# Tuning an antibody Fv against a DUF3343 protein

The starting design was an antibody Fv, with a heavy chain (HC) and a light chain (LC), modelled against a DUF3343 domain-containing protein from a Clostridiaceae bacterium. Every structure and outcome described here was computed, and none was measured.

Target sequence: MYIAIFQNQNECVKVHSLLTKRGIQSDIIATPRKYLRTGSCSYCLRFHPHNIDRVRQSAKSAGIPILAIYKL

Starting design: VH: EVQLVESGGGVVQPGGSLRLSCAASGFTFSKSNMHWVRQAPGKGLEWVSVIRYIVGPKYYADSVKGRFSISRDDSKNSLYLQMNSLRTEDTALYYCAKENFDYDDDSDDGIYRFDVWGQGTTVTVSS VL: QSVLTQPPSASGTPGQRVTISCSGSSSNIDSYGVNWYQQLPGTAPKLLIYSDDERPSGVPDRFSGSKSGTSASLAISGLQSEDEADYYCAALDFFTPRVFGGGTKLTVL

Folding the sequences together gives this model.
């Protein structure tokens, strides 16, 4: 599973909502400690690696930057 | 004073339904993540469900998924648990709990904790 | 079964130091840390330790927590009769939403 890090919770929720409308499975989970940093949200988006391009595209279409993507 | 008061428990037969309520006061309910946690007689704590204040997915324990539905009414500072298709193993004391997370606070360390609990409401499922 | 493993019981005499272990994994304790809850008989659980080793206001400093990798420990020094309670470790998990250990019943002899 991958996680995408956002600047705030509203952005994370917006991208999740877009993925849901597009039929793409994702979950909002607590950000693991080692990926927490100044200026990032304590929630992140968990998704299957095969969806990475669709996740990036959905965030881009909403004008929402993805700060980082990590493998769990 | 932060308070959570559960209500709506009772005695039902298997297959029945109940709706639990949790009245909140003393904090900004509309910006709080809220949980249900249960404890069967003589047993440990079991997490049941969460609802977050920002529109997003609700999550359920596997033991209740498809049967229970969590909801909230921010105008009434109230949390709800609709319990359908009740089973004897759902017999427990049901607590509501407030997660210590403030959306407007950027000092979050990413650890979610239950800092306020109600006293619980008892659900008994028996024939 | 709980994802977090605790001994089912522990005991000590007044004034002693006792420890309660909690064993987890990389997907929970290692990634998110641990909280501890105290449940006195007939009462709701109370947050005792958060962020591995932090005490909320009103919790005596004889309660302490620690974490190493995938394992955690609650220590109670200067054991008192009112410490007789059930103790639960709790953690988030990024694969399964299991929050609580099975609990440890502490008896003060």
């Amino acid at each position: 599973m991958y996680i995408a890090i956002f600047q705030n919770q509203n952005e994370c929720v917006k991208v999740h909502s877009l993925l849901t409308k597009r039929g793409i499975q994702s979950d909002i989970i607590a950000t693991p400690r080692k990926y927490l940093r100044t200026g990032s949200c304590s929630y992140c988006l968990r998704f299957h690696p095969h969806n990475i391009d669709r996740v990036r595209q959905s965030a881009k279409s909403a004008g929402i930057p993805i700060l980082a993507i990590y493998k769990l | 004073e932060v308070q959570l008061v559960e209500s709506g428990g009772g005695v039902v037969q298997p297959g029945g339904s109940l709706r639990l309520s949790c009245a909140a006061s003393g904090f900004t309910f509309s910006k709080s993540n809220m949980h249900w946690v249960r404890q069967a007689p003589g047993k440990g704590l079991e997490w049941v469900s969460v609802i977050r204040y920002i529109v997003g997915p609700k999550y359920y324990a596997d033991s209740v998924k498809g049967r229970f539905s969590i909801s909230r009414d921010d105008s009434k500072n109230s949390l709800y648990l609709q319990m359908n298709s009740l089973r004897t193993e759902d017999t427990a004391l049901y607590y509501c709990a407030k997660e210590n997370f403030d959306y407007d606070d950027d000092s979050d360390d990413g650890i979610y904790r239950f800092d306020v609990w109600g006293q619980g409401t008892t659900v008994t499922v028996s024939s | 079964q709980s994802v977090l493993t605790q001994p089912p019981s522990a005991s000590g005499t007044p004034g002693q130091r006792v420890t309660i272990s909690c064993s987890g994994s990389s997907s929970n304790i290692d990634s998110y840390g641990v909280n501890w809850y105290q449940q006195l008989p007939g009462t709701a659980p109370k947050l005792l330790i958060y962020s591995d080793d932090e005490r909320p206001s009103g919790v005596p400093d004889r309660f302490s927590g620690s974490k190493s990798g995938t394992s955690a420990s609650l220590a109670i020094s200067g054991l008192q009769s009112e410490d007789e309670a059930d103790y639960y470790c709790a953690a988030l998990d990024f694969f399964t939403p299991r929050v609580f250990g099975g609990g440890t019943k502490l008896t003060v002899l």

Residues are numbered sequentially along each chain, not by an antibody numbering scheme.

CDR-H2 lay across a helix and a strand of the target. HC I54 rested against target Q9 and V13, and HC P57 against target H16 and I28. HC R52 and HC Y59 hydrogen-bonded to the backbone of target I28, with HC Y59 also engaging target D27. Nearby, HC N33, E99, F101 and Y112 gathered around target Y43.

The light chain followed the target's next stretch. LC Y32 lay against target A30 and P32, LC D52 formed a salt bridge with target R33, and LC F94 reached target R46 and L72.

## The heavy-chain loops beside target S42 and Y43

The first mutant, HC D108R + G110S, strengthened the modelled interaction and became the running best. Both positions lie in CDR-H3. HC D108 had only grazed target S42, and the arginine made similarly faint contact with target R33. HC G110 had brushed target L36 and S42, whereas the serine had no consistent partner. These contacts did not explain the gain, and neither change could be credited alone.

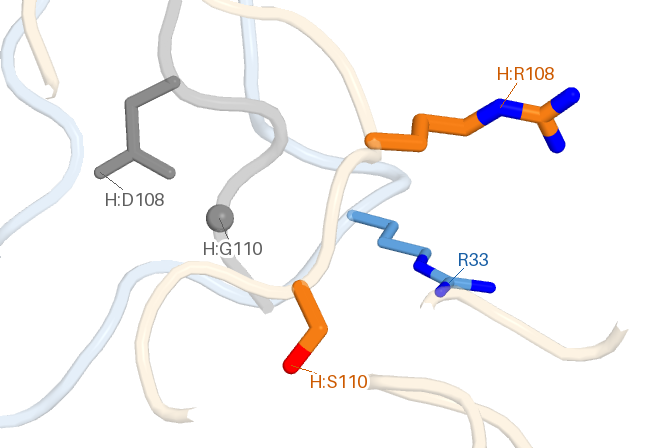
HC D108R + G110S near target R33, with the old binder laid onto the new pose, old side chains in gray, new ones in orange and target residues in blue. Each close-up shows one of several predicted models, with close polar atoms joined by dashes; the text goes by what most predictions agree on, which may be fewer bonds.

With HC R52K, the modelled interaction got weaker, and the change was dropped. The arginine in CDR-H2 had hydrogen-bonded to the backbone of target I28 while lying against target Y43. Lysine lost the bond and scarcely reached the ring, and HC P57 lost contact with target H16. A positive charge was apparently not enough. Arginine's longer reach and flat guanidinium group probably suited a site that offered both a backbone acceptor and an aromatic ring.

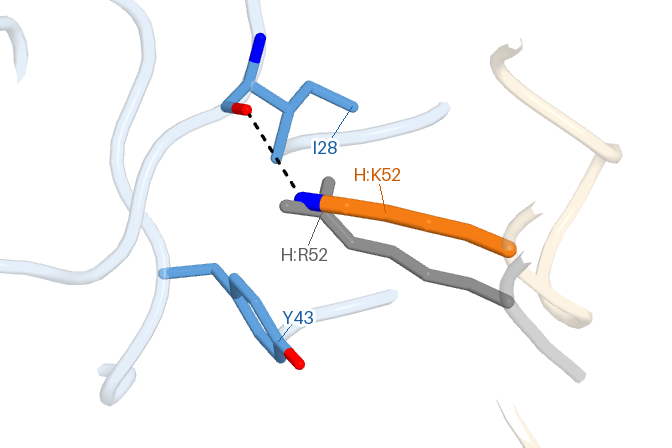
HC R52K with target I28 and Y43.

## The light chain around target R33

LC Y32F + G33L made the modelled interaction much weaker and was discarded. In CDR-L1, LC Y32 had lain against target A30 and P32, hydrogen-bonded to the backbone of A30, and used its own backbone to bond to target R33. LC G33 had only skimmed that arginine. The mutant could not be placed reliably, so there were no new contacts to read. Phenylalanine lacks the tyrosine hydroxyl, and leucine adds bulk where there was no side chain. Either could have been responsible.

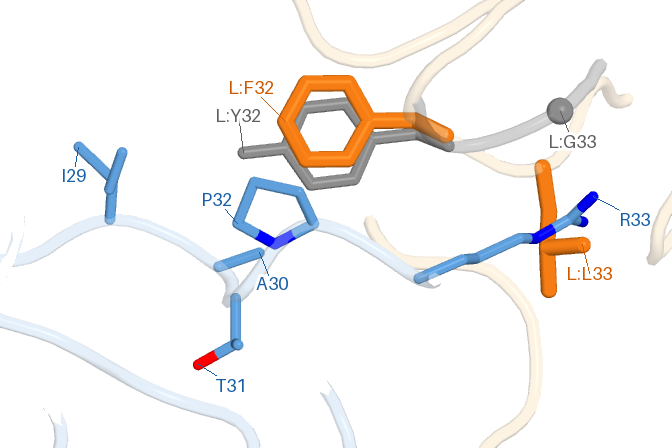
LC Y32F + G33L laid onto the earlier design's pose, beside the target stretch from I29 to R33.

Changing the glycine alone, in LC G33D, gave a weaker modelled interaction than the running best, so the glycine stayed. An acid near target R33 might have formed a salt bridge, but the aspartate made only the same marginal contact as before. The contacts offered no clear cause, although the loop may have depended on glycine's small size or backbone freedom.

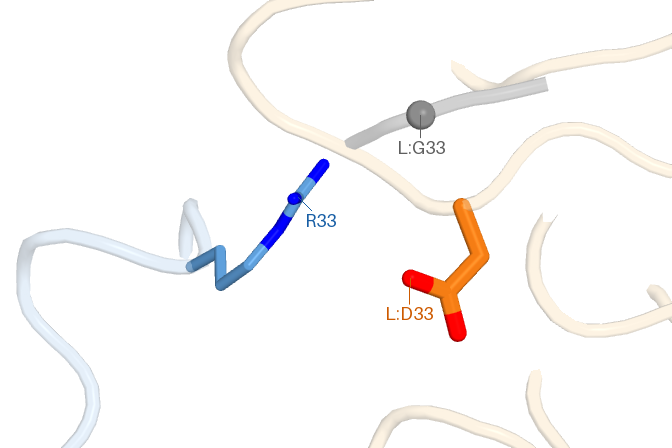
LC G33D with target R33.

The modelled interaction grew stronger with LC E54K, which was carried forward. Neither the glutamate nor the lysine at this CDR-L2 position held a lasting contact with the target. Elsewhere, however, HC S110 gained a hydrogen bond to target S42. Any benefit of the charge reversal was presumably indirect, and the contacts did not show how it arose.

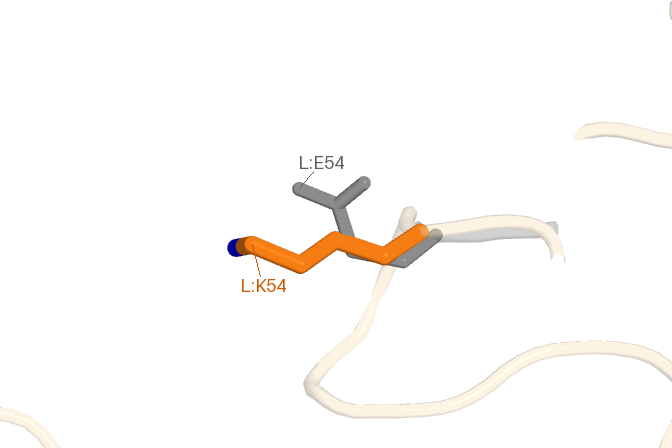
LC E54K, with no target residue close enough to be drawn.

## The strand from target I28 to A30

HC R52K was then tried on the updated running best. It weakened the modelled interaction again and was not kept. Where arginine had bonded to the backbone of target I28 and leaned on target Y43, lysine only brushed those residues. The same loss in a second background supported the idea that this site needed arginine's shape and hydrogen bonding.

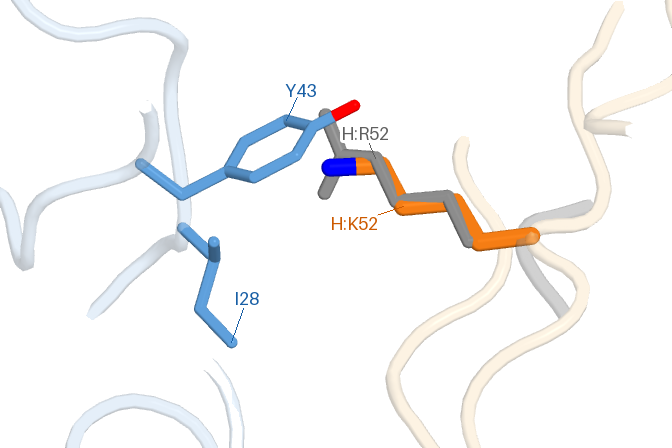
HC R52K in the updated design, with target I28 and Y43.

LC Y32D left the modelled interaction far weaker and was rejected. No dependable pose emerged for the mutant, but this time the tyrosine had been changed on its own. Aspartate is short and charged, and probably could neither cover target A30 and P32 nor reach the backbone of A30 as tyrosine had. Having target R33 nearby was not enough to make an acid suitable here.

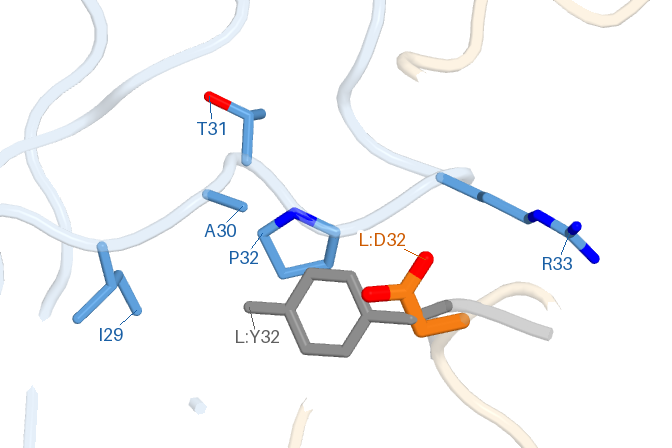
LC Y32D laid onto the earlier design's pose, with target A30, P32, R33 and their neighbours.

For HC P57T, the modelled interaction weakened sharply, and the running best was unchanged. The proline ring in CDR-H2 had nestled against target H16 and I28, where the helix meets the strand. With threonine, the binder's position became uncertain. Proline offers a compact nonpolar surface and restricts the backbone, so its loss may have both removed packing and loosened the loop that carries HC R52 and Y59.

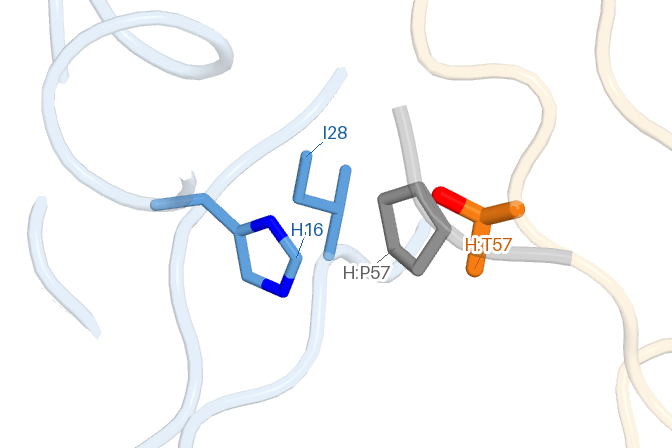
HC P57T with target H16 and I28.

## The rim and the centre of the interface

HC R108H produced a stronger modelled interaction and became the running best. By this stage the arginine in CDR-H3 was only skimming target L36. Histidine kept that light contact and added another with target T38. Such faint contacts explained little. One possibility is that a smaller, mostly neutral ring sat more comfortably beside a target segment that carries the positive R33 and R37.

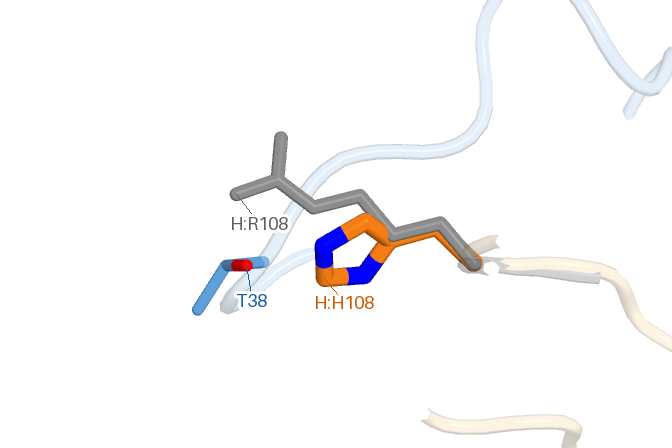
HC R108H with target T38.

Combining HC Y59K + LC Y32L weakened the modelled interaction greatly, and both tyrosines were retained. HC Y59 had lain against target D27 and hydrogen-bonded to the backbone of target I28, while LC Y32 had held the stretch from target A30 to R33. The prediction gave no trustworthy placement for the mutant. Lysine could in principle pair with target D27, and leucine is nonpolar, but neither combines a flat ring with a hydroxyl. The separate cost of each change remained unknown.

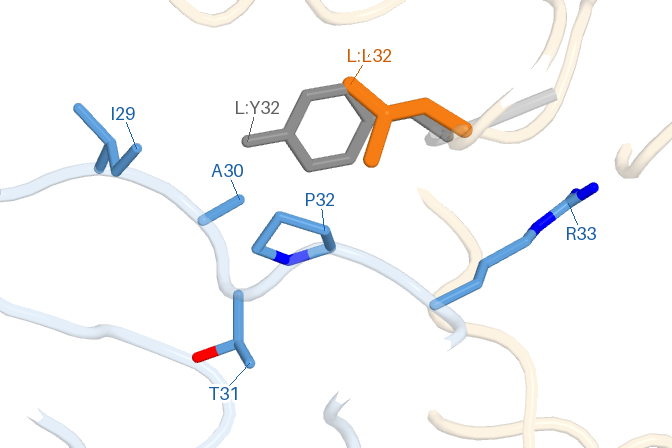
LC Y32L laid onto the earlier design's pose, with target I29, A30, T31, P32 and R33.

The mutant HC K31S + I54F + D109E strengthened the modelled interaction, and all three changes were carried forward. The clearest difference was in CDR-H2. HC I54 had by then been resting only on target Q9, whereas phenylalanine spread across target Q9, V13, I28 and Y43. Its neighbour HC Y53 also gained a hydrogen bond to target Q9.

In CDR-H3, HC E109 kept the salt bridge that the aspartate had been making with target R33, though with less packing against it. HC position 31, in CDR-H1, had no regular partner before or after. The larger ring filling a partly hydrophobic patch was a plausible source of the gain, but no mutant isolated it.

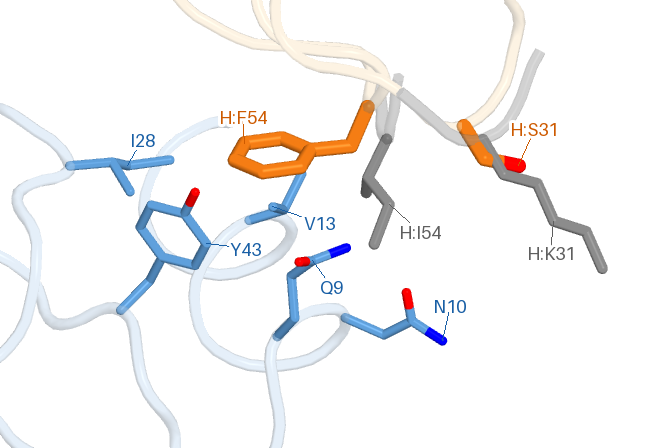
HC I54F and K31S, with target Q9, N10, V13, I28 and Y43.

## Contacts across both chains

A much weaker modelled interaction followed from HC R52K + LC L92V, which was set aside. Lysine once more gave up the hydrogen bond to the backbone of target I28 and made only glancing contact with I28 and target Y43. In CDR-L3, leucine and valine both just grazed target A30. The drop was larger than for HC R52K alone, but the background had also changed, so the difference could not be assigned to the valine.

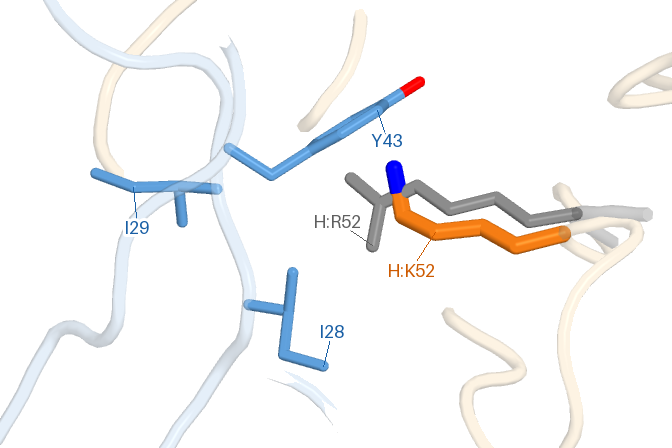
HC R52K with target I28, I29 and Y43.

HC R52N + HC E109W + LC S31N also made the modelled interaction far weaker, and none of the changes was kept. The mutant's pose was too uncertain to interpret. Asparagine was probably too short to replace HC R52 against target I28 and Y43, and tryptophan could not make the salt bridge from HC E109 to target R33. LC S31 had bonded to that arginine backbone to backbone, which asparagine could in principle also do. The loss could not be divided among the changes.

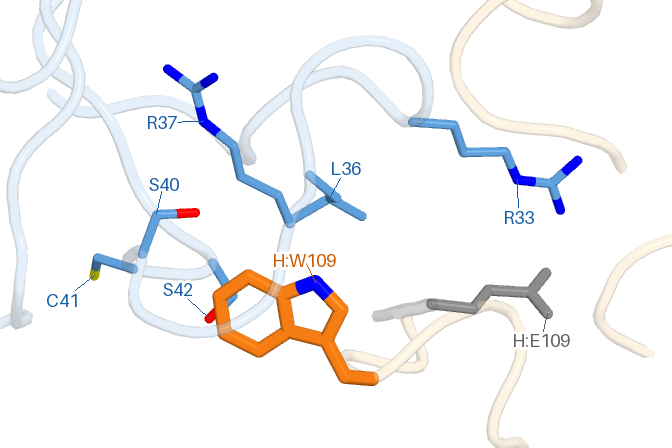
HC E109W with target R33, L36, R37, S40, C41 and S42.

With LC F94D, the modelled interaction became much weaker, so the phenylalanine stayed. This CDR-L3 residue had sat against target P32 and L72, with its backbone hydrogen-bonded to target R46. The aspartate mutant did not settle into a credible pose. Although an acid might have attracted target R46, the result suggested that this side chain's main role was to cover nonpolar surface.

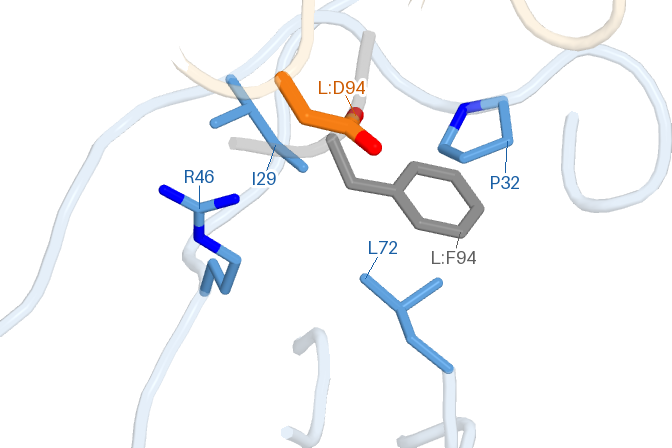
LC F94D with target I29, P32, R46 and L72.

HC Y53L + Y112R weakened the modelled interaction substantially and was not adopted. Leucine could not make HC Y53's hydrogen bond to target Q9 and hardly met that residue. In CDR-H3, HC R112 kept the tyrosine's bond to the backbone of target S42, added hydrogen bonds to target S42 and Y43, and lay against Y43, but it lost the packing against target A30. Meanwhile HC F54 slipped away from target V13 and Y43, and HC P57 from target H16. The new polar contacts apparently did not make up for those losses, though neither change was tested alone.

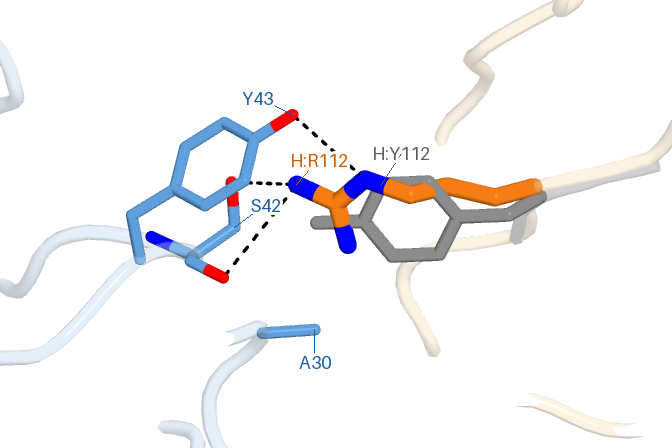
HC Y112R with target A30, S42 and Y43.

## What the target favors

The best design overall carried HC K31S + I54F + D108H + D109E + G110S and LC E54K. Its modelled interaction was far stronger than that of the starting design, and its interface was predicted with confidence.

Final design: VH: EVQLVESGGGVVQPGGSLRLSCAASGFTFSSSNMHWVRQAPGKGLEWVSVIRYFVGPKYYADSVKGRFSISRDDSKNSLYLQMNSLRTEDTALYYCAKENFDYDDDSHESIYRFDVWGQGTTVTVSS VL: QSVLTQPPSASGTPGQRVTISCSGSSSNIDSYGVNWYQQLPGTAPKLLIYSDDKRPSGVPDRFSGSKSGTSASLAISGLQSEDEADYYCAALDFFTPRVFGGGTKLTVL

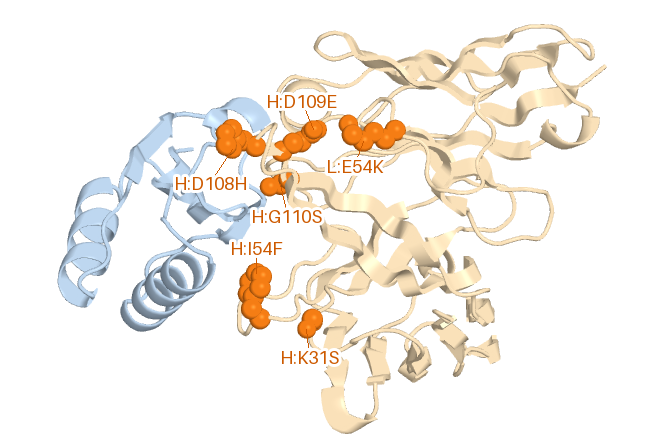
The whole final complex, with the target in pale blue, the binder in pale orange and the side chains that differ from the start as orange spheres.

The predictions favored a binder that hydrogen-bonds to the target's exposed backbone and covers the neighbouring surface with rings. The firmest evidence, from single changes, was for arginine at HC 52 against target I28 and Y43, proline at HC 57 against target H16 and I28, tyrosine at LC 32 along target A30 to R33, and phenylalanine at LC 94 against target P32 and L72. Evidence from combined changes also supported phenylalanine at HC 54 and tyrosines at HC 53, 59 and 112.

Around this core, the best model had acids at HC 109 and LC 52 paired with target R33, and serine at HC 110 bonded to target S42. The predictions preferred histidine to arginine at HC 108, lysine to glutamate at LC 54, and glycine to aspartate at LC 33, for reasons the contacts left open. They argued against substituting lysine for HC R52, replacing HC P57 with threonine, or trading a well-seated aromatic ring for an acid simply because a target arginine lies nearby.